User: The target is arsenate reductase. Where does this 65-residue minibinder sit on it?

Target: MGRFFCQHAGMTGPQIQIFGTKKSTATRAAERFFKERGVKVHFVDVSAKPMSKGELTRFVQKFGVNALLDTEGKAYERANLAYLRTTEDSVVAKMLDDPALLRLPLVRGGKVLSVGEDQEAWGKMLE

Starting binder: MEELEFKIWNELNKISDPLFEKFVKFLKEQGISEEDADELEDIFLDIIQPIKEKILKIMIKILTQ

Structure prediction before any mutation:
């Protein structure tokens, strides 16, 4: 009984997608969490491959835009979002233009989503 | 090289974003439940992502010889 009988390309086990950057400590924590548990991840480096509006909107719908903002980052300071009266669509547009605004990583495992470092949520993705 | 990858990827998103928005609008017009619409939208995004990645890989190969 070879390994070929267990192979169904890309359709076995949980599909974990990580949006982040190599510089992000929290992103590396997520990659390590899944690697240590033998789980393959689809890593998207948002500095090279920015998220699509559709992809980002999935997280916005669950968490709201404020939860996705890296409020301690330099990009947030420069954007002056703290006192602007902005629509959700306007904030999303700024995030798409500048991924440095995002609280990385954004992680999806099936229907479970997480923002930032959240090992509890990452654990739920594996259940 | 990263500038080229970033530029091509953004152009692909400019194509796929309106397409996804049309799909979402179509689902709403059909009266599909929010839960079912979310599932179909996730499927759309999961299909389009590897397509964009494959196009990007091939375009970079072509443009950089």

Model: The binder's first helix lies along target A48 to G54, where a loop enters a helix. Its second reaches target E55 and R58 in that helix, and H42 and R108 on strands. All structures and outcomes here are computed, not measured, so each verdict on binding is a prediction.

User: The first trial changes binder E to D at position 5, F to K at 6, L to I at 45 and E to K at 53. E5 grazes target A48 and K49, F6 rests on target A48 and P50, L45 meets target G54, E55 and R58, and E53 hydrogen-bonds to target H42. What consequence does this have for binding?

Model: Predicted binding becomes far weaker, with no reliable placement of the binder. No single change can be blamed.

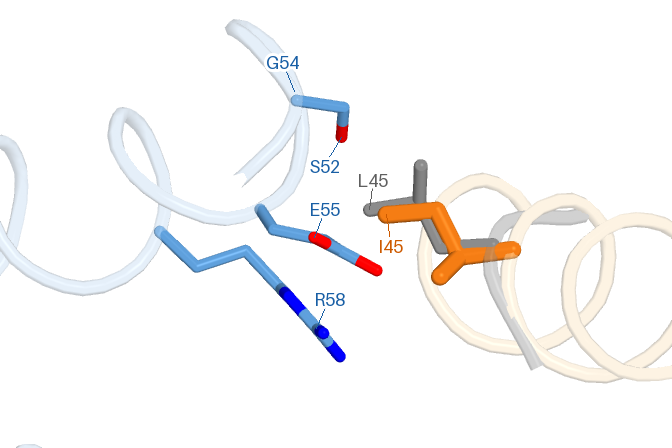
L to I at position 45, overlaid on the earlier pose, with the old side chain gray, the new orange, and target S52, G54, E55 and R58 blue. The close-ups each come from a single predicted structure, whose polar contacts are dashed; the text follows the consensus of the predictions, so the two can differ.

User: How does F to Q at position 6 look, replacing the ring against target A48 and P50?

Model: Poor; predicted binding deteriorates. Q6 keeps target P50 and hydrogen-bonds to the target S47 backbone, which apparently does not make up for the ring's broader contact.

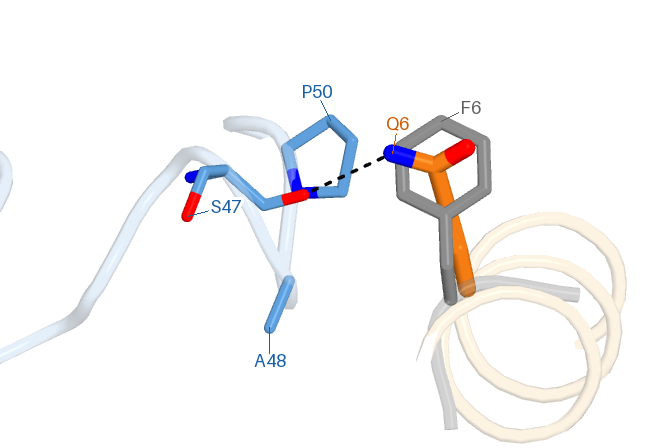
F to Q at position 6, with target S47, A48 and P50.

User: Binder N13 hydrogen-bonds to the target P50 backbone, F20 touches target G54, D46 pairs with target R108, and E53 bonds to target H42. Briefly: N to D at position 13, F to V at 20, D to K at 46, E to K at 53, and binding?

Model: They impair it greatly in the prediction, leaving no dependable pose. Lysine near target R108 may be repelled, but that change is not isolated.

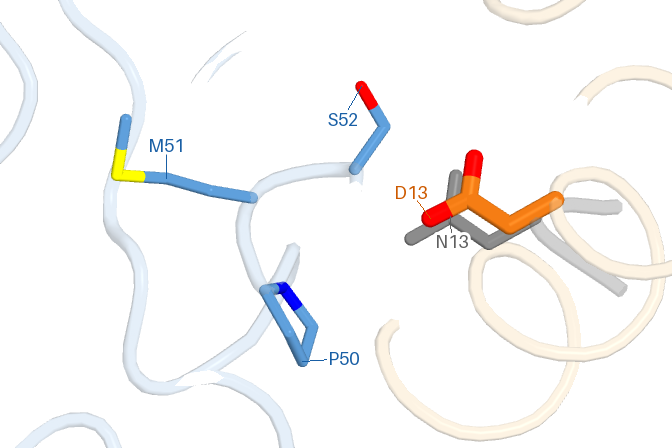
N to D at position 13, overlaid on the earlier pose, with target P50, M51 and S52.

User: Do W to A at position 9 and L to Y at 45 cost us anything? W9 lies against target K49 and P50, bonding to the latter's backbone; L45 meets target G54, E55 and R58.

Model: Yes, much predicted binding is lost, and the placement is uncertain. Alanine cannot supply tryptophan's surface or side-chain hydrogen bond, and tyrosine may crowd the target helix.

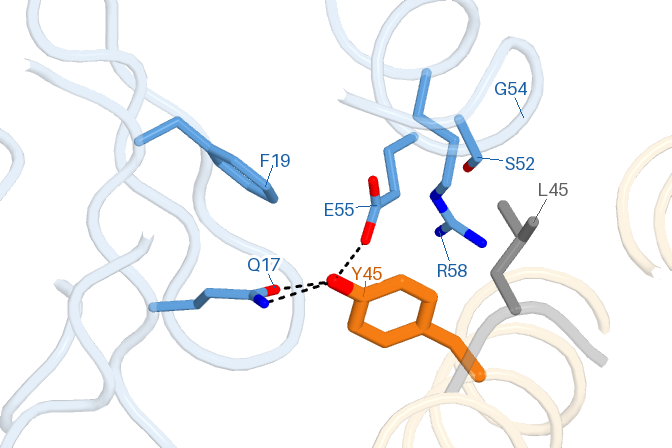
L to Y at position 45, with target G54, E55 and R58.

User: With F to L at position 6 and Q to L at 49, would binding suffer? F6 covers target A48 and P50, while Q49 only skims target Q17, H42, V44 and E55.

Model: No, predicted binding would actually improve, making this the best design so far. L6 retains target P50, and L49 settles against target Q17, F19, H42 and V44. Covering that largely nonpolar strand surface plausibly helps, although both changes arrive together.

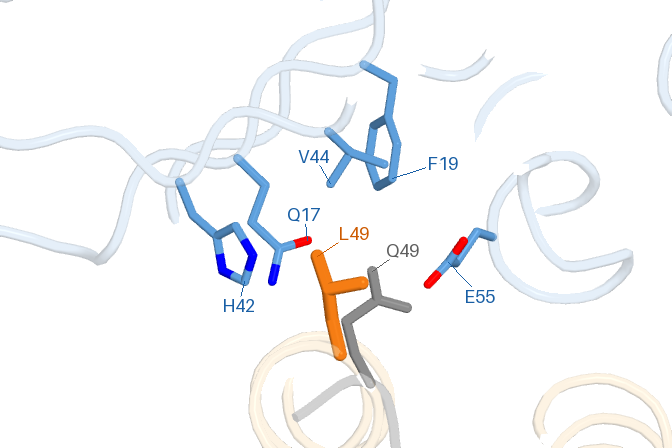
Q to L at position 49, with target Q17, F19, H42 and V44.

User: Binder D42 now forms salt bridges with target R58 and R108. Does binding get worse or better with D to P at position 42?

Model: Most likely neither, by the prediction, so D42 stays. P42 touches target G110 and K111, while binder E41 picks up target R58, perhaps compensating for the lost bridges.

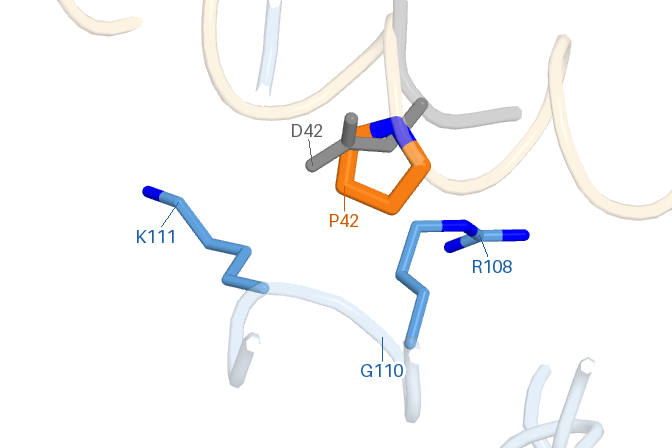
D to P at position 42, the old binder overlaid on the new pose, with target R108, G110 and K111.

User: What consequence does L to E at position 49 have, given leucine's contacts with target Q17, F19, H42 and V44?

Model: Predicted binding becomes weaker. E49 hydrogen-bonds to target S52 but leaves the strand surface and sits near target E55. Lost packing and repulsion between the two acids are likely causes.

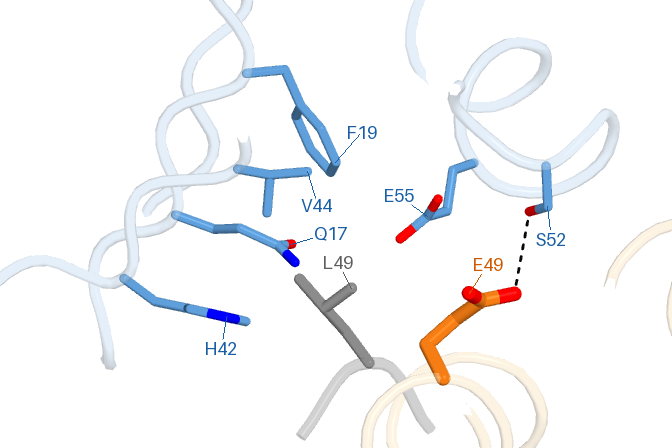
L to E at position 49, with target F19, V44, S52 and E55.

User: Binder P50 rests against target H42. How does P to V at position 50 look?

Model: Promising: predicted binding improves, and this becomes the best design so far. V50 hardly reaches target H42, but binder E21 gains a salt bridge to target K53, and binder E41 one to target R58. Removing proline may let the second helix sit more favorably.

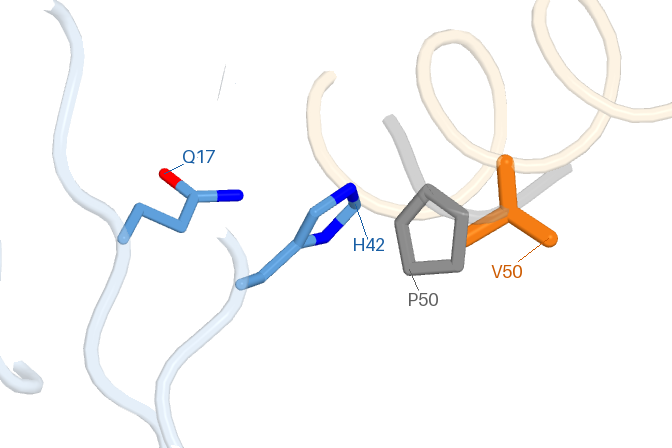
P to V at position 50, with target Q17 and H42.

User: Binder W9 holds target K49 and P50, while E53 bonds to target H42 and pairs with target K49. Briefly: W to Y at position 9, E to G at 53, and binding?

Model: They impair predicted binding severely, and no trustworthy pose emerges. Tyrosine may not reproduce tryptophan's hydrogen bond, while glycine removes a charge and can loosen a helix.

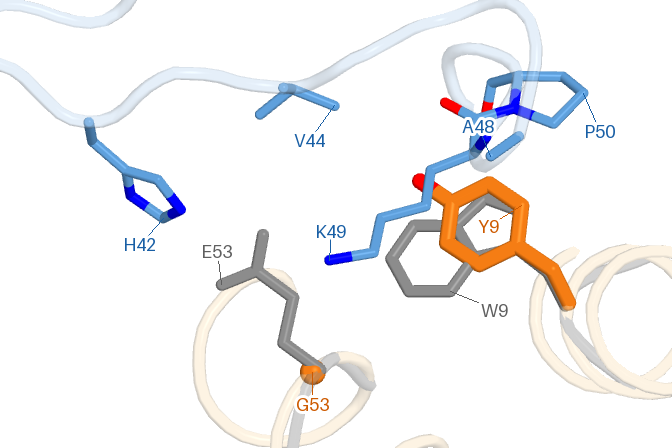
W to Y at position 9 and E to G at 53, overlaid on the earlier pose, with target H42, K49 and P50.

User: Do E to Y at position 39, D to A at 42, L to E at 45 and E to Q at 53 cost us anything? On the target, the old residues respectively graze K111, meet R58 and R108, lie against G54, E55 and R58, and engage H42 and K49.

Model: Yes, predicted binding falls sharply, with the pose unresolved. Lost salt bridges or a new acid beside target E55 could contribute.

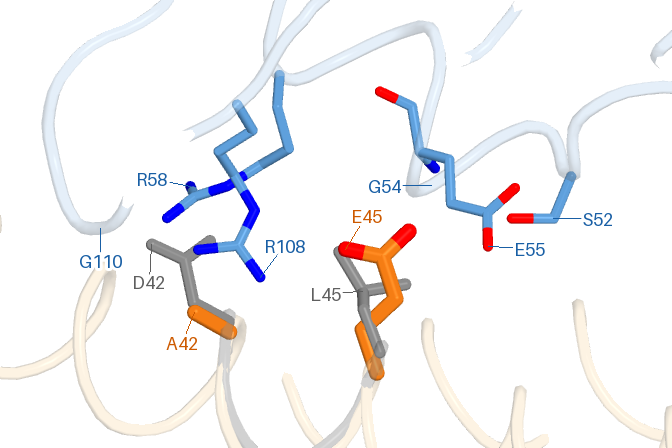
L to E at position 45 and D to A at 42, overlaid on the earlier pose, with target E55, R58 and R108.

User: With L to F at both positions 45 and 49, would binding suffer? L45 touches target G54, E55 and R58, and L49 target H42 and V44.

Model: Yes, predicted binding would suffer badly, with no convincing placement. Two rings a helical turn apart may be too bulky here.

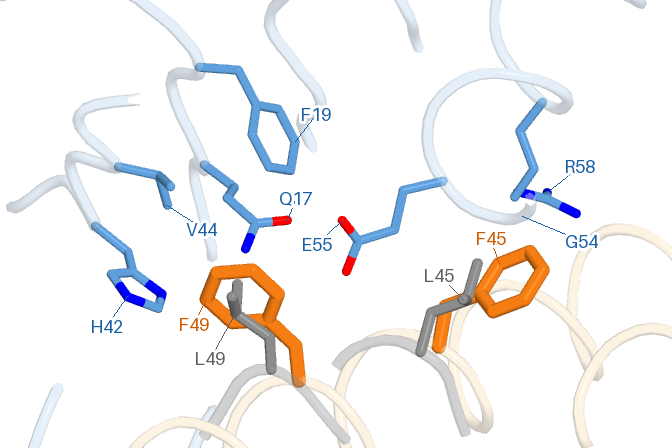
L to F at positions 45 and 49, with target F19, H42, V44, E55 and R58.

User: Is binding worse or better with F to H at position 20, E to Q at 41, D to A at 46 and I to E at 47? F20 touches target G54, E41 pairs with target R58, D46 bonds to target Q17 and R108, and I47 has no lasting contact.

Model: Better, most likely; the prediction makes this the best design so far. H20 keeps target G54, Q41 leans on target R58, and E47 stays free. A46 touches target R108 and bonds through its backbone to target Q17. Binder D17, E39 and D42 gain contacts with target G54, K111 and L113, respectively. A better overall fit may outweigh the lost salt bridges, but no one change earns the credit.

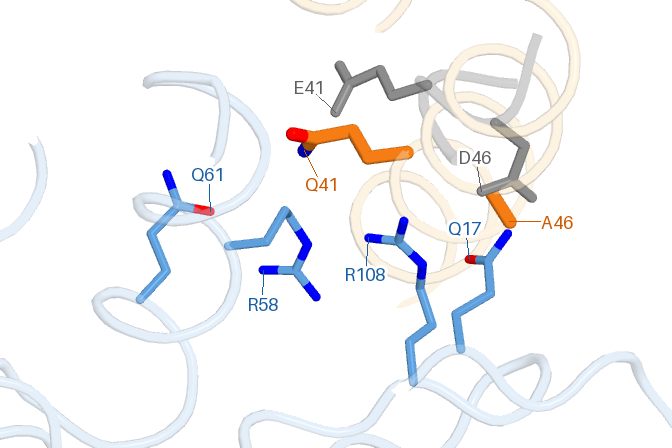
D to A at position 46 and E to Q at 41, with target Q17, R58, Q61 and R108.

User: What follows from E to L at position 39, Q to D at 41, K to M at 52 and L to M at 56? E39 and K52 form salt bridges with target K111 and E55, Q41 touches target R58, and L56 brushes target K49.

Model: Predicted binding becomes far weaker, and the pose shifts. L39 and M52 lose contact, while D41 and M56 only skim target R58 and K49. Losing both bridges plausibly contributes.

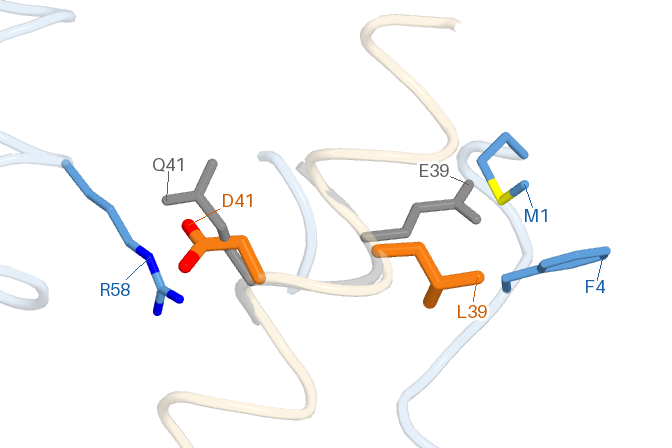
E to L at position 39 and Q to D at 41, the old binder overlaid on the new pose, with target M1, F4 and R58.

User: How does L to A at position 19 look, where leucine makes no consistent target contact?

Model: Unremarkable, with predicted binding about unchanged. A19 also stays off the interface, which probably explains it. L19 is kept.

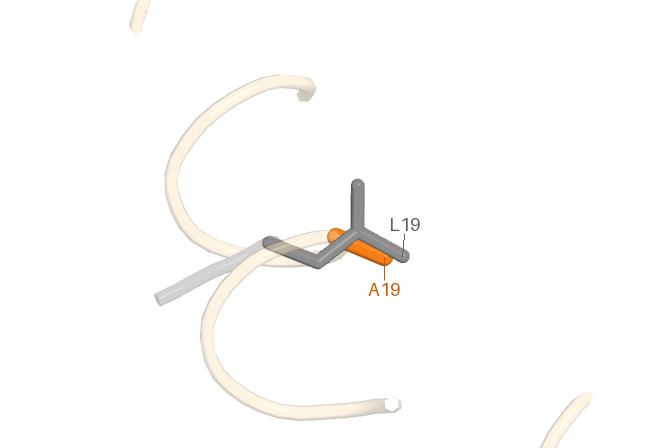
L to A at position 19, with no target residue close enough to draw.

User: Binder N13 bonds to the target P50 backbone, A46 meets target Q17 and R108, L49 covers the strand surface, and L56 brushes target K49. Briefly: N to T at position 13, A to G at 46, L to R at 49, L to A at 56, and binding?

Model: They impair it, as modeled. R49 keeps most of the packing, bonds to the backbone of target K49 and P50, and pairs with target E55. However, T13 loses the backbone bond, G46 scarcely makes contact, A56 makes none, and binder D17 releases target K53 and G54. These losses may outweigh arginine's gains.

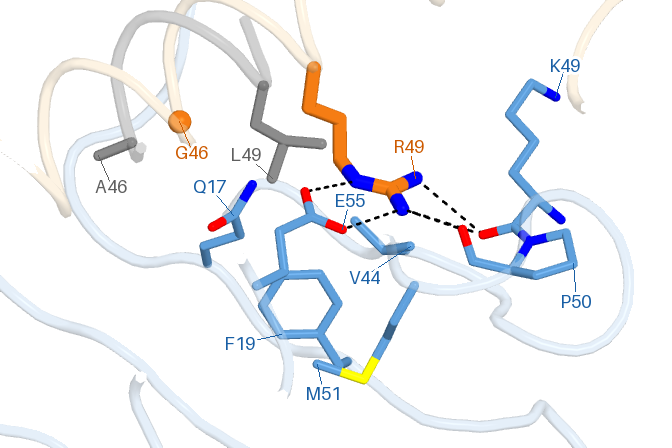
L to R at position 49 and A to G at 46, with target Q17, F19, K49, P50 and E55.

User: Does L to N at position 6 cost us anything, given that leucine touches target P50?

Model: No cost; predicted binding holds, and L6 stays. N6 hydrogen-bonds to the target A48 backbone, perhaps a fair trade for leucine's contact, which is narrower than phenylalanine's.

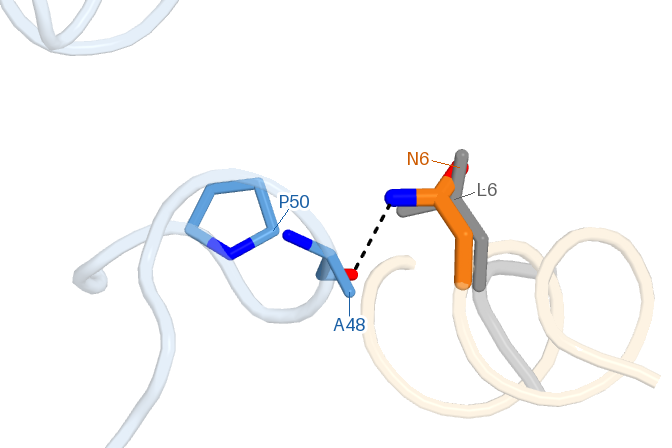
L to N at position 6, with target A48 and P50.

User: Would binding suffer with L to I at position 45, A to G at 46, and L to F at 49 and 56? L45 touches target E55, A46 target Q17 and R108, and L49 the strand surface; L56 grazes target K49.

Model: Yes, predicted binding would suffer. I45 adds target R58 and R108, and F56 rests on target K49, but G46 loses target R108 and F49 loses target H42. The contacts give no clear explanation, though glycine may destabilize the helix.

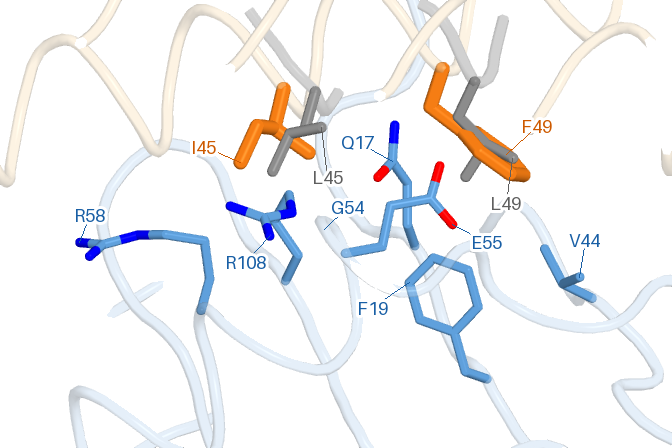
L to F at position 49 and L to I at 45, with target F19, V44, E55, R58 and R108.

User: Binder K57 has no persistent target contact. Is binding worse or better with K to E at position 57?

Model: Most likely neither, as predicted. E57 finds no partner either, so the charge probably matters little, and K57 remains.

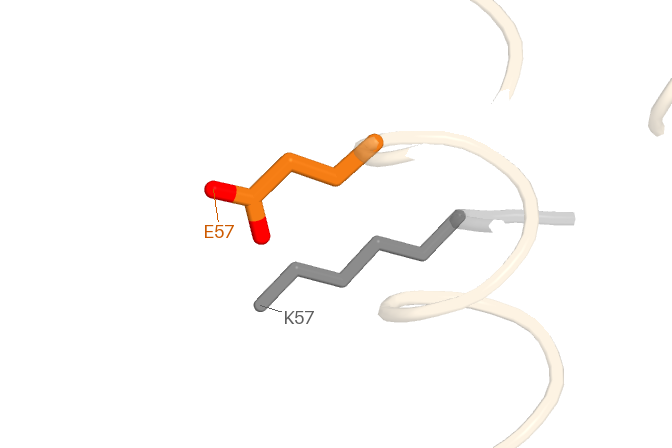
K to E at position 57, with no target residue close enough to draw.

User: Which design is best overall?

Model: The one carrying L6, H20, Q41, A46, E47, L49 and V50. It is predicted to bind far better than the start, with a confidently modeled interface.

Final binder: MEELELKIWNELNKISDPLHEKFVKFLKEQGISEEDADELQDIFLAEILVIKEKILKIMIKILTQ

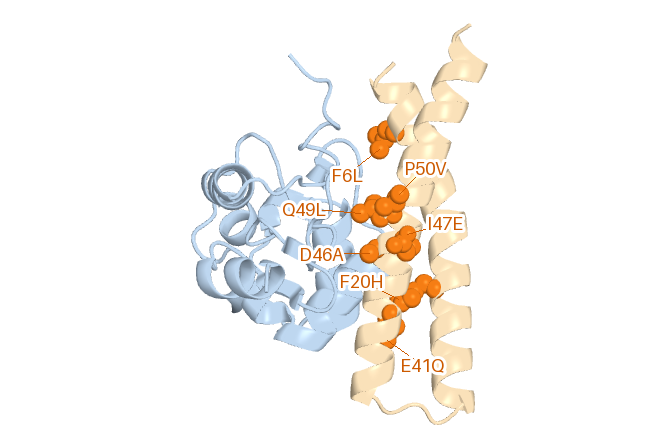
The final complex, target pale blue and binder pale orange, with side chains that differ from the start as orange spheres.

User: What does this target want from a binder?

Model: On the first helix, the predictions favor keeping W9 against target K49 and P50, with polar N13 and D17 bonding to the target backbone, although none is changed alone. Binder position 6 accepts leucine or asparagine.

On the second, they favor leucine at 49 over target Q17, F19, H42 and V44, leucine at 45 beside target E55, and valine over proline at 50. Alanine fits at 46. Complementary charges surround this core: binder D38 and D42 with target R58, E39 with target K111, K52 with target E55, and E53 with target K49.

They disfavor glutamate at binder position 49. Less certainly, since the evidence comes from combined changes, they also disfavor rings or an acid at 45, glycine at 46 or 53, replacing W9, and removing the outer salt bridges at 39 and 52 together.